# Substitutions in an antibody Fv against a FeoA family protein

The target is a FeoA family protein: MRPEVIPLAMCPEGCEGIVVEVNGGMGLIRRLAELGFTKGARVRVLHSSPPGPVLVMVKGSRIALGRGVAMRVMISLQEVI

Starting design, with each chain numbered sequentially: VH: QVQLQESGPGLVKPSETLSLTCTVSGFSVTDGFRHWVRQAPGKGLEWLGVINKSGRTLYNTPFTSRLTISVDTSKNQFSLKLSSVTAADTAVYYCARSLKFPFDHWGQGTLVTVSS VL: EIVLTQSPDFQSVTPKEKVTITCRASQSIFRWLHWYQQKPDQSPKLLIKHASEAASGIPSRFSGSGSGTDFTLTINSLEAEDAATYYCQQRFSPLVTFGQGTKLEIK

Backbone model:
């Protein structure tokens, strides 16, 4: 059974995952890495009510991502809550 | 093989506390998510709450003041307490498990009647 | 709270017919929608997970489709044993909700 990999924007609210990759240009990748979105980082979805932004916890910080940006952060989903 | 089995009194008096236990076999009670769901006679399914892998709970809004879900790892059991019951709490009560979000295993259900 | 509205509430059906049941969500839940079958006096049984993936051991006549807010459960050639109540369930939110149910009876 393979781990499910999906965009952060599509992760259920309250769930946790591991960053697999960030799809985008170097500027976006660098900016997201500075916020903690690096390969292997744990991310927890605190709030997600489409079409609004996705609020996440990463490296102890609460980060709000626009849903378009959150579509570029690929997550290996793990079931939490 | 994974199994869940509800147990507890089938009759509870109004204003008292409804107490049920779900005994789990074929997996650890600490694995996955443990849910309680109920179904009033002739009605649909109503989710009551969950206790997650870390022991934290989340209750459906109408039940936040009356519901307690807990786990006993030594007995591989989890339990439900619903305080201050009325006739409206008469239902079949199910325990269920989820790993990948769907409830993939359910207990057989136990009818609890709230009556004088 | 994510409300799931099923249609129809009740349907009297003939064996071998194609049956379609719908579930509409009050907000996008992407594909995080599951279907359960509950036969009389039995516990619910997982039928379809993640909108379209059949659970283990489910007959091929059952299929699910949809994403976002509109979802469909299809029984391509109804059998008498399929007389049951069907529920959709969302798990996009940690506050789990079910649809009100769709009861199928055999004519």
């Amino acid at each position: 059974m393979r781990p499910e990999v999906i965009p952060l924007a599509m992760c259920p609210e309250g769930c946790e995952g591991i960053v697999v990759e960030v799809n985008g240009g170097m500027g976006l990748i660098r900016r997201l890495a500075e916020l903690g979105f690096t390969k292997g980082a744990r991310v927890r979805v605190l709030h997600s009510s489409p079409p609004g932004p996705v609020l996440v916890m990463v490296k102890g910080s609460r980060i709000a991502l626009g849903r378009g940006v959150a579509m570029r952060v690929m997550i290996s989903l793990q079931e939490v809550i | 093989q994974v199994q869940l089995q509800e147990s507890g009194p089938g009759l509870v008096k109004p204003s008292e506390t409804l107490s049920l236990t779900c005994t789990v076999s074929g997996f650890s009670v600490t694995d996955g998510f443990r849910h309680w769901v109920r179904q009033a006679p002739g009605k649909g399914l109503e989710w009551l709450g969950v206790i997650n892998k870390s022991g934290r709970t989340l209750y459906n809004t109408p039940f936040t003041s009356r519901l307690t879900i807990s786990v006993d790892t030594s007995k591989n059991q989890f339990s439900l307490k619903l305080s201050s019951v009325t006739a409206a709490d008469t239902a079949v009560y199910y325990c269920a498990r989820s790993l990948k979000f769907p409830f993939d295993h359910w207990g057989q259900g136990t009818l609890v009647t709230v009556s004088s | 709270e994510i409300v799931l509205t099923q249609s129809p509430d009740f349907q009297s059906v003939t064996p071998k017919e194609k049956v379609t049941i719908t579930c509409r969500a009050s907000q996008s839940i992407f594909r995080w929608l599951h279907w359960y079958q509950q036969k009389p006096d039995q516990s619910p049984k997982l039928l379809i997970k993640h909108a379209s993936e059949a659970a283990s051991g489910i007959p091929s006549r059952f299929s699910g489709s949809g994403s976002g807010t509109d979802f469909t459960l299809t029984i391509n050639s109804l059998e008498a044993e399929d007389a049951a109540t069907y529920y959709c369930q969302q798990r996009f939110s940690p506050l789990v909700t079910f649809g009100q149910g769709t009861k199928l009876e055999i004519k």

All structures and binding effects described here are computed, not measured.

## Light-chain Gln27Tyr and Phe30Met

Q: Light-chain Gln27 hydrogen-bonds to target Ser49, and light-chain Phe30 rests against target Met10 and Pro50. What do Gln27Tyr and Phe30Met do together?

A: The variant ranks far worse than the start, which remains the working design. No reliable pose emerges, so the new contacts are unknown and neither substitution can be singled out.

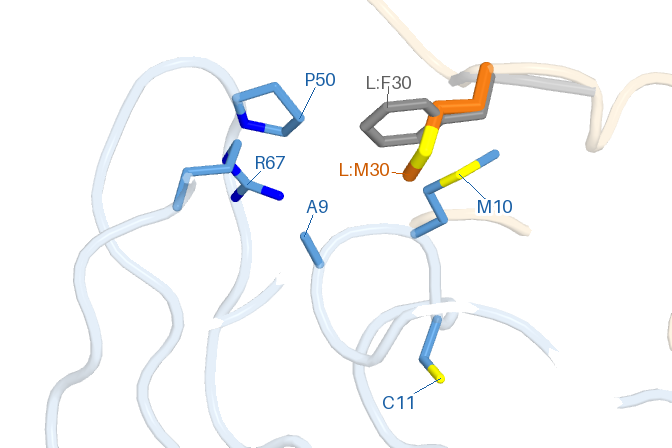
Light-chain Phe30Met overlaid on the starting pose near target Met10 and Pro50, with the old side chain gray, the new one orange and target residues blue. Throughout, dashed lines are the polar contacts of just the one model drawn; the text goes by what most predictions agree on, which may be fewer bonds.

## Light-chain Pro94Asp

Q: Light-chain Pro94 touches target Glu13 and Ile81. How does Pro94Asp fare?

A: Predicted binding is much weaker, and the binder cannot be placed with confidence. Repulsion between the added negative charge and target Glu13 is a plausible cause.

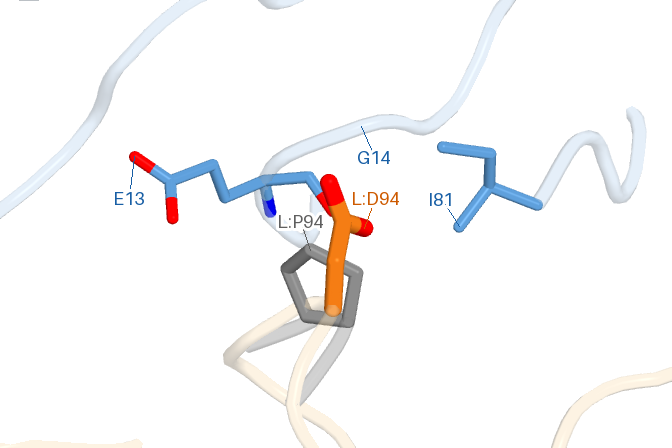
Light-chain Pro94Asp overlaid on the starting pose near target Glu13, Gly14 and Ile81.

## Heavy-chain Phe101Leu and light-chain Phe92Tyr

Q: Heavy-chain Phe101 contacts target Pro12, Cys15, Leu77 and Glu79. Light-chain Phe92 lies against target Pro12, Ser48 and Pro50 and shares a backbone hydrogen bond with Glu13. What follows from Phe101Leu with Phe92Tyr?

A: The pair is expected to hurt. Tyrosine keeps the old contacts and adds hydrogen bonds to target Ser48, while leucine touches only target Pro12 and Val80. The lost heavy-chain contacts may outweigh the new bonds.

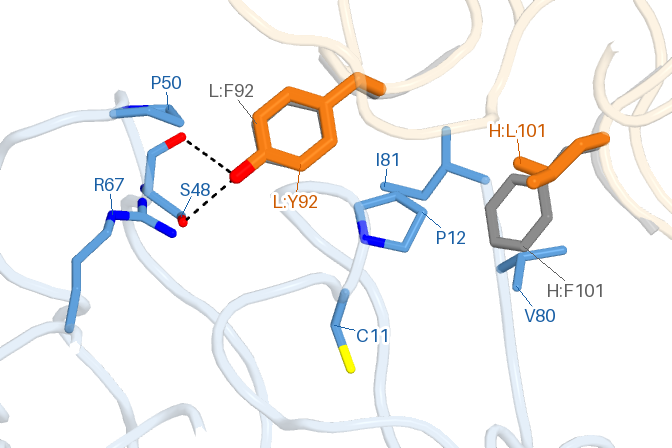
Light-chain Phe92Tyr and heavy-chain Phe101Leu with target Pro12, Ser48, Pro50 and Val80.

## Light-chain Ser93Gln

Q: Light-chain Ser93, in CDR-L3, makes no lasting contact with the target. What does Ser93Gln change?

A: It ranks better and joins the working design. Glutamine lies against target Glu13 and hydrogen-bonds to it and to the Ser48 backbone. Its longer polar side chain probably spans a gap that serine cannot. Heavy-chain Arg56 also no longer sits near the like-charged target Arg44.

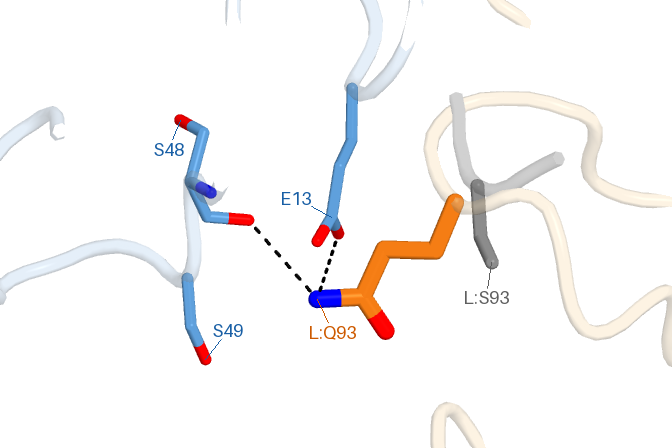
Light-chain Ser93Gln beside target Glu13, Ser48 and Ser49.

## Light-chain Arg31Tyr

Q: Light-chain Arg31, in CDR-L1, has no consistent partner on the target. What is the effect of Arg31Tyr?

A: Predicted binding is stronger, so the working design takes on the tyrosine. It settles against target Arg2 and Met10. A neutral aromatic ring likely suits this spot because it can cover methionine and lie beside arginine without charge repulsion.

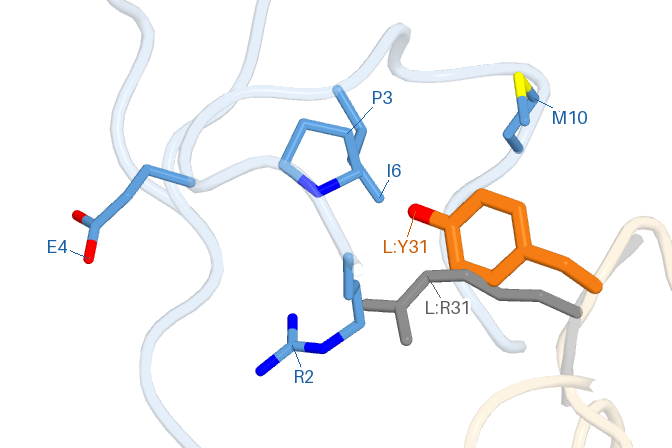
Light-chain Arg31Tyr with target Arg2, Pro3 and Met10.

## Heavy-chain Phe101Leu

Q: Heavy-chain Phe101, in CDR-H3, now rests on target Pro12 and Cys15. What does Phe101Leu do alone?

A: It ranks worse than the working design. Leucine trades both contacts for target Val80, and light-chain Arg91 loses its hydrogen bond to the target Glu13 backbone. The smaller, branched side chain seems unable to fill the ring's place.

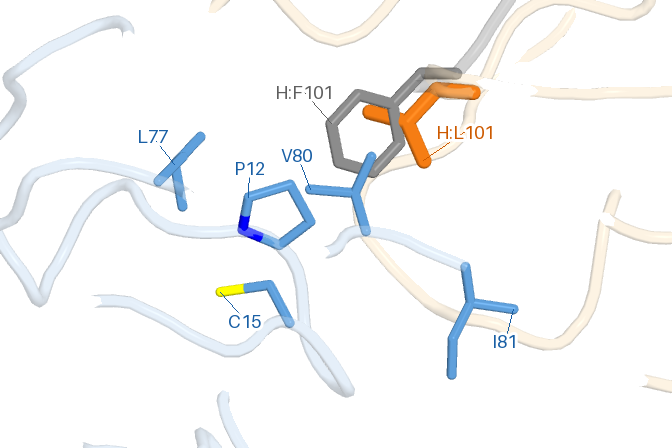
Heavy-chain Phe101Leu among target Pro12, Cys15 and Val80.

## Heavy-chain Arg56Asn and light-chain Tyr31Lys

Q: Heavy-chain Arg56 only grazes target Ile81, while light-chain Tyr31 covers target Arg2 and Met10. How do Arg56Asn and Tyr31Lys fare?

A: Together they weaken predicted binding. Asparagine finds no stable contact, and lysine gives up the tyrosine's packing for a salt bridge with target Glu4. That packing may be worth more than the charge pair, although the heavy-chain substitution could contribute.

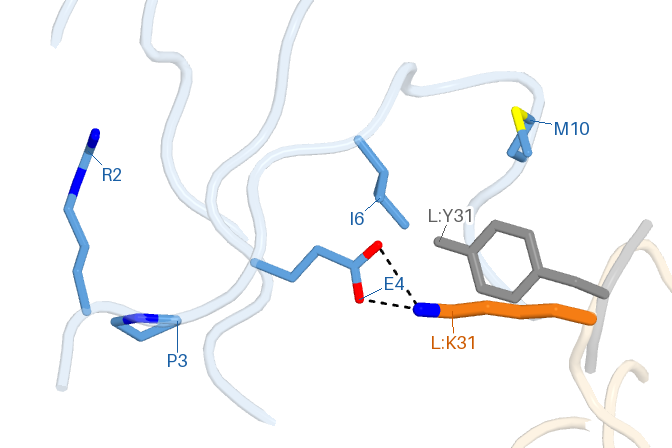
Light-chain Tyr31Lys near target Arg2, Glu4 and Met10.

## Heavy-chain Phe101Met

Q: What happens when Phe101Met replaces the heavy-chain ring lying against target Pro12 and Cys15?

A: This substitution is expected to hurt. Methionine keeps target Pro12 and reaches Val80 and Ile81, but misses Cys15. Light-chain Arg91 again loses its bond to target Glu13. Taken with the leucine result, this suggests that the site rewards the ring's shape as well as its hydrophobicity.

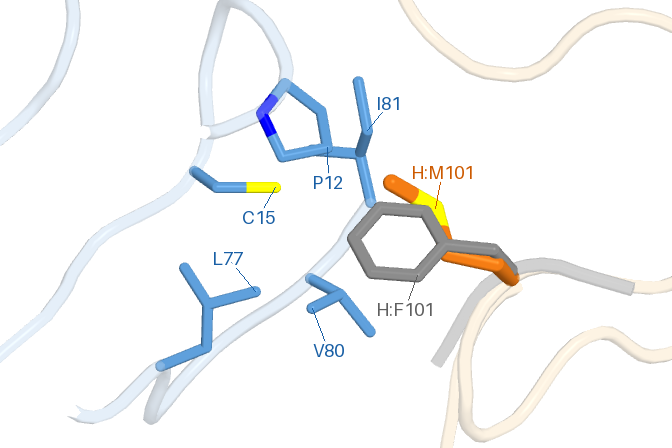
Heavy-chain Phe101Met with target Pro12, Cys15, Val80 and Ile81.

## Heavy-chain Phe33Trp and light-chain Phe30Asn

Q: Heavy-chain Phe33 touches target Val80, and light-chain Phe30 spans target Ala9, Met10 and Pro50. Where do Phe33Trp and Phe30Asn leave the design?

A: It ranks far worse. Tryptophan adds contact with target Ile81. Asparagine stays against target Met10 and hydrogen-bonds to its backbone, but leaves Ala9 and Pro50. Light-chain Gln93 also loses its bond to target Ser48. A small polar residue probably covers this nonpolar patch poorly, though the tryptophan's share is unknown.

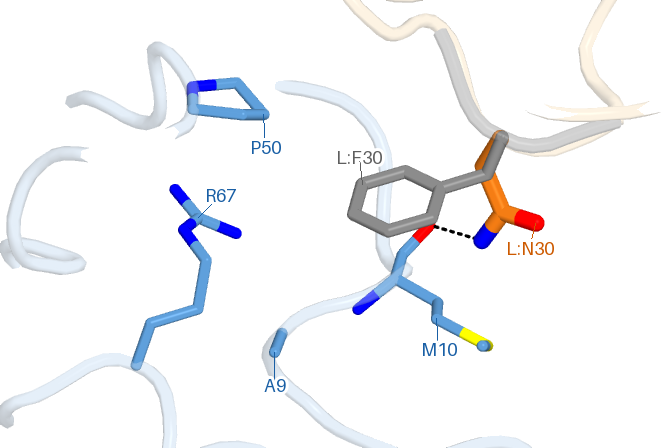
Light-chain Phe30Asn beside target Ala9, Met10 and Pro50.

## Light-chain Phe30Val and Phe92Leu

Q: Light-chain Phe30 and Phe92 both meet target Pro50, the former also touching Ala9 and Met10, the latter Pro12 and Ser48. What comes of Phe30Val with Phe92Leu?

A: Predicted binding is far weaker. Valine reaches only target Met10, and leucine retains just target Pro50 and the Glu13 backbone bond. The bond from light-chain Gln93 to target Ser48 disappears. These smaller aliphatic groups apparently cover too little of the surface.

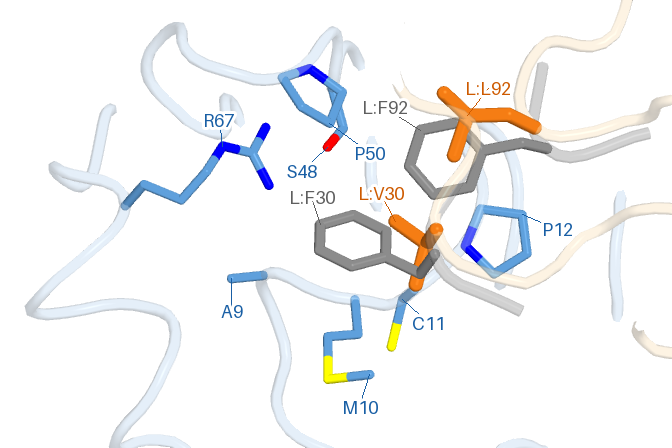
Light-chain Phe30Val and Phe92Leu with target Met10, Pro12, Ser48 and Pro50.

## Light-chain Gln27Ile and Phe92Arg

Q: Light-chain Gln27 bonds to target Ser49, and light-chain Phe92 sits against target Pro12, Ser48 and Pro50. What about Gln27Ile with Phe92Arg?

A: The combination is expected to hurt greatly. Isoleucine merely brushes target Ser49 and Pro50. Arginine bonds to target Ser48 and the Glu13 backbone, but leaves both prolines and approaches the positive Arg67. Light-chain Ser28 and Gln93 lose their respective contacts with target Pro50 and Ser48. Lost packing and repulsion may both matter.

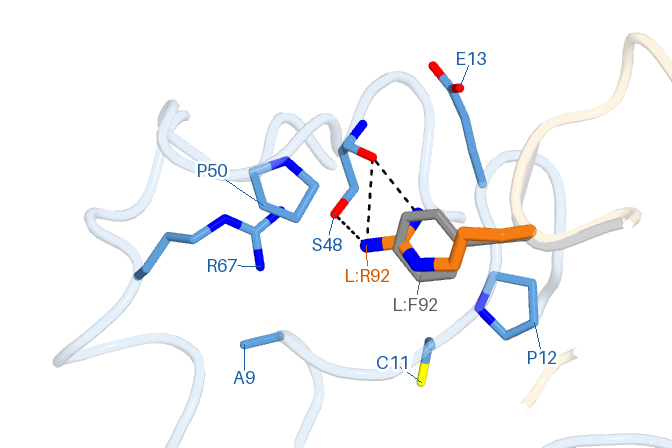
Light-chain Phe92Arg among target Pro12, Ser48, Pro50 and Arg67.

## Light-chain Trp32Ile

Q: Light-chain Trp32 contacts target Arg2, Ile6, Pro12 and Leu77 and hydrogen-bonds to the Met10 backbone. How does Trp32Ile compare?

A: It ranks far worse. The binder adopts a different pose, with isoleucine against target Glu4. Isoleucine has neither the broad indole ring nor its hydrogen-bond donor, which suggests that tryptophan anchors the binder's orientation.

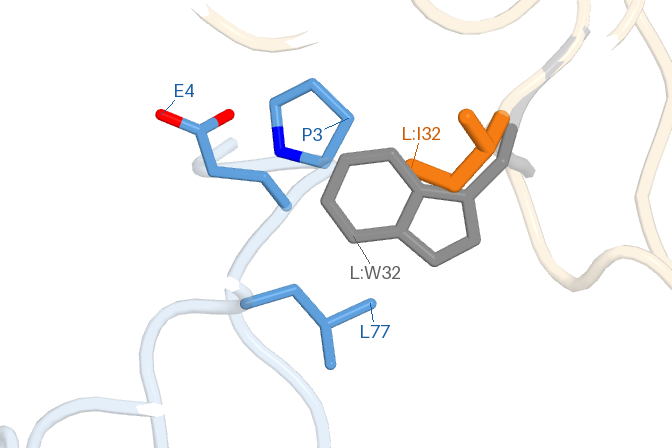
Light-chain Trp32Ile near target Pro3, Glu4 and Leu77, with the earlier binder overlaid on the variant's pose.

## Light-chain Trp32Ala and Gln93Ser

Q: Light-chain Trp32 occupies the patch around target Met10 and Pro12, while light-chain Gln93 links target Glu13 and Ser48. What do Trp32Ala and Gln93Ser do?

A: They leave predicted binding much weaker, with no trustworthy pose to inspect. Both plausibly contribute, since serine ranks below glutamine in the earlier comparison and alanine removes the entire indole.

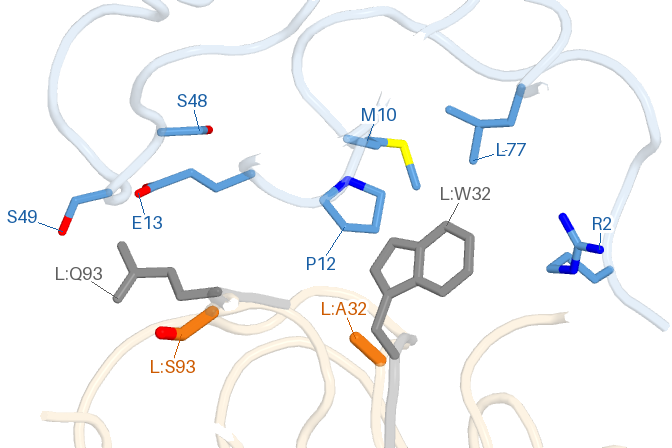
Light-chain Trp32Ala and Gln93Ser overlaid on the working design's pose near target Met10, Pro12, Glu13 and Ser48.

## Light-chain Phe30Leu and Arg91Lys

Q: Light-chain Phe30 covers target Ala9, Met10 and Pro50, and light-chain Arg91 bonds to the target Glu13 backbone. How do Phe30Leu and Arg91Lys fare?

A: The variant ranks worse. Leucine loses target Ala9, and lysine bonds to the target Ile81 backbone instead. Heavy-chain Asn52 gains a hydrogen bond to target Glu79, and heavy-chain Lys100 a salt bridge to target Glu4. However, heavy-chain Phe101 leaves target Cys15, and light-chain Gln27 and Gln93 lose their bonds to target Ser49 and Ser48. The gains seemingly fail to offset these scattered losses.

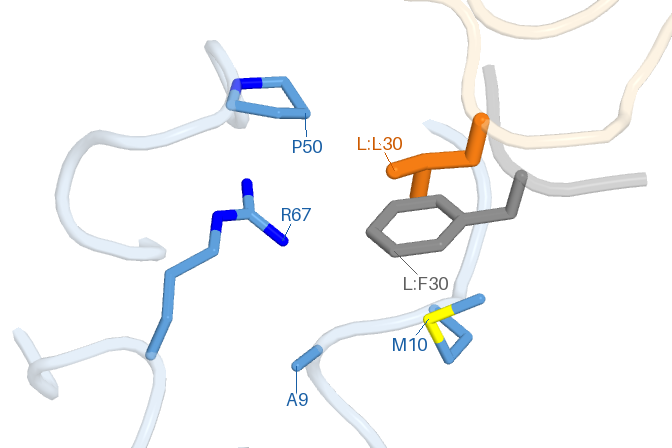
Light-chain Phe30Leu with target Ala9, Met10 and Pro50.

## Light-chain Ala54Leu and Pro94Lys

Q: Light-chain Ala54 has no persistent target contact, and light-chain Pro94 touches target Glu13. What results from Ala54Leu with Pro94Lys?

A: The pair is expected to help, and both enter the working design. Leucine still has no steady partner. Lysine lies against target Glu13 and hydrogen-bonds to it through its own backbone. Unlike proline, it has a backbone NH to donate, and its positive charge may suit the glutamate. That makes it the likelier contributor, but neither substitution is tested alone.

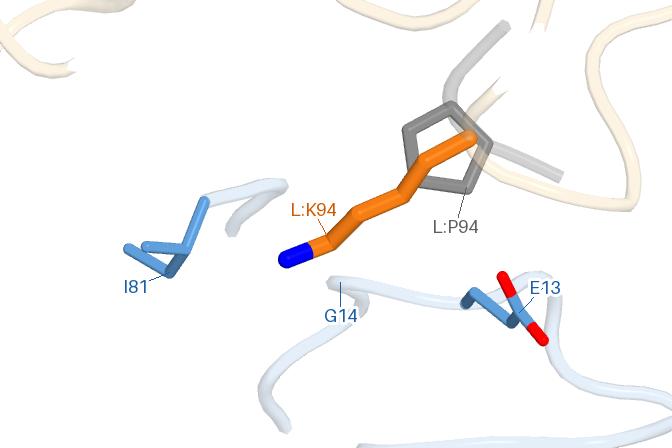
Light-chain Pro94Lys beside target Glu13, Gly14 and Ile81.

## Heavy-chain Lys100Asn and light-chain Trp32Phe

Q: Heavy-chain Lys100 touches target Val80 and lies near the like-charged Arg2. Light-chain Trp32 contacts target Arg2 and Pro12 and bonds to the Met10 backbone. What do Lys100Asn and Trp32Phe bring?

A: Predicted binding is far weaker. Asparagine only skims target Glu79, and phenylalanine keeps just target Pro12. Other heavy-chain residues gain contacts with target Glu79 and Ile81, while heavy-chain Phe101 leaves target Val80. Losing the indole's breadth and hydrogen bond is a likely cause, though asparagine may add to the cost.

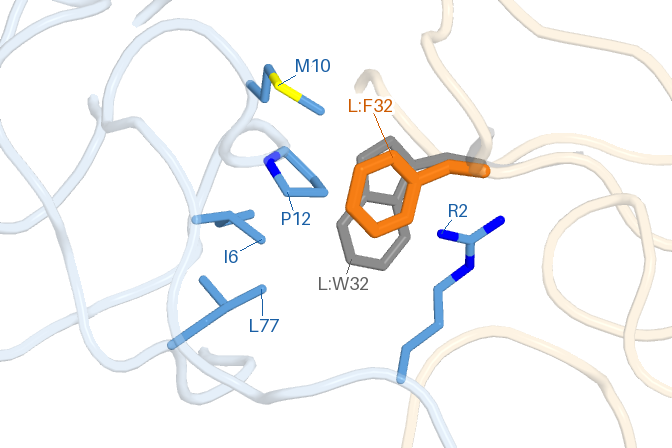
Light-chain Trp32Phe with target Arg2, Met10 and Pro12.

## The final design and what the predictions favor

The best design carries light-chain Arg31Tyr, Ala54Leu, Ser93Gln and Pro94Lys. It ranks far better than the start, and its interface is predicted with confidence.

Final sequence: VH: QVQLQESGPGLVKPSETLSLTCTVSGFSVTDGFRHWVRQAPGKGLEWLGVINKSGRTLYNTPFTSRLTISVDTSKNQFSLKLSSVTAADTAVYYCARSLKFPFDHWGQGTLVTVSS VL: EIVLTQSPDFQSVTPKEKVTITCRASQSIFYWLHWYQQKPDQSPKLLIKHASELASGIPSRFSGSGSGTDFTLTINSLEAEDAATYYCQQRFQKLVTFGQGTKLEIK

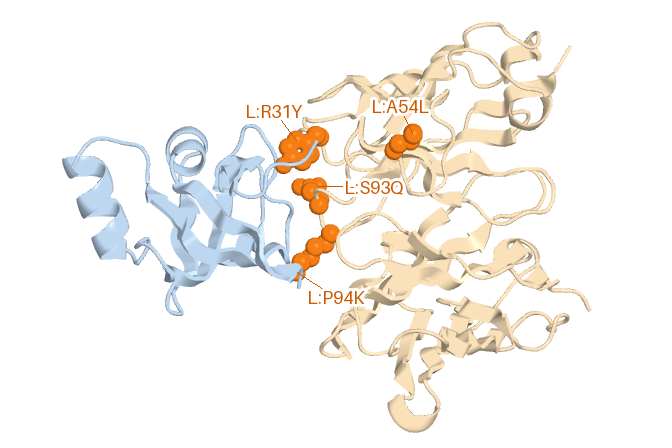
The whole final complex, with the target pale blue, the binder pale orange and side chains that differ from the start as orange spheres.

The predictions favor aromatic side chains around target Met10, Pro12 and Pro50: light-chain Phe30, Tyr31, Trp32 and Phe92, plus heavy-chain Phe101. Single substitutions support Tyr31, Trp32 and Phe101, whereas the evidence for Phe30 and Phe92 comes from pairs.

Around target Glu13, Ser48 and Ser49, they favor hydrogen-bond partners: light-chain Gln27, Arg91 and Gln93, and the backbones of Phe92 and Lys94. At the target's C-terminus, the final model has heavy-chain Phe33 against target Val80 and Ile81, and heavy-chain Lys53 in a salt bridge with target Glu79.

The predictions argue against replacing the rings with smaller or charged residues, placing an acid near target Glu13 and, less certainly, placing a positive charge near target Arg67. In these trials, an added hydrogen bond or salt bridge does not rescue the predicted binding of a variant that gives up aromatic packing.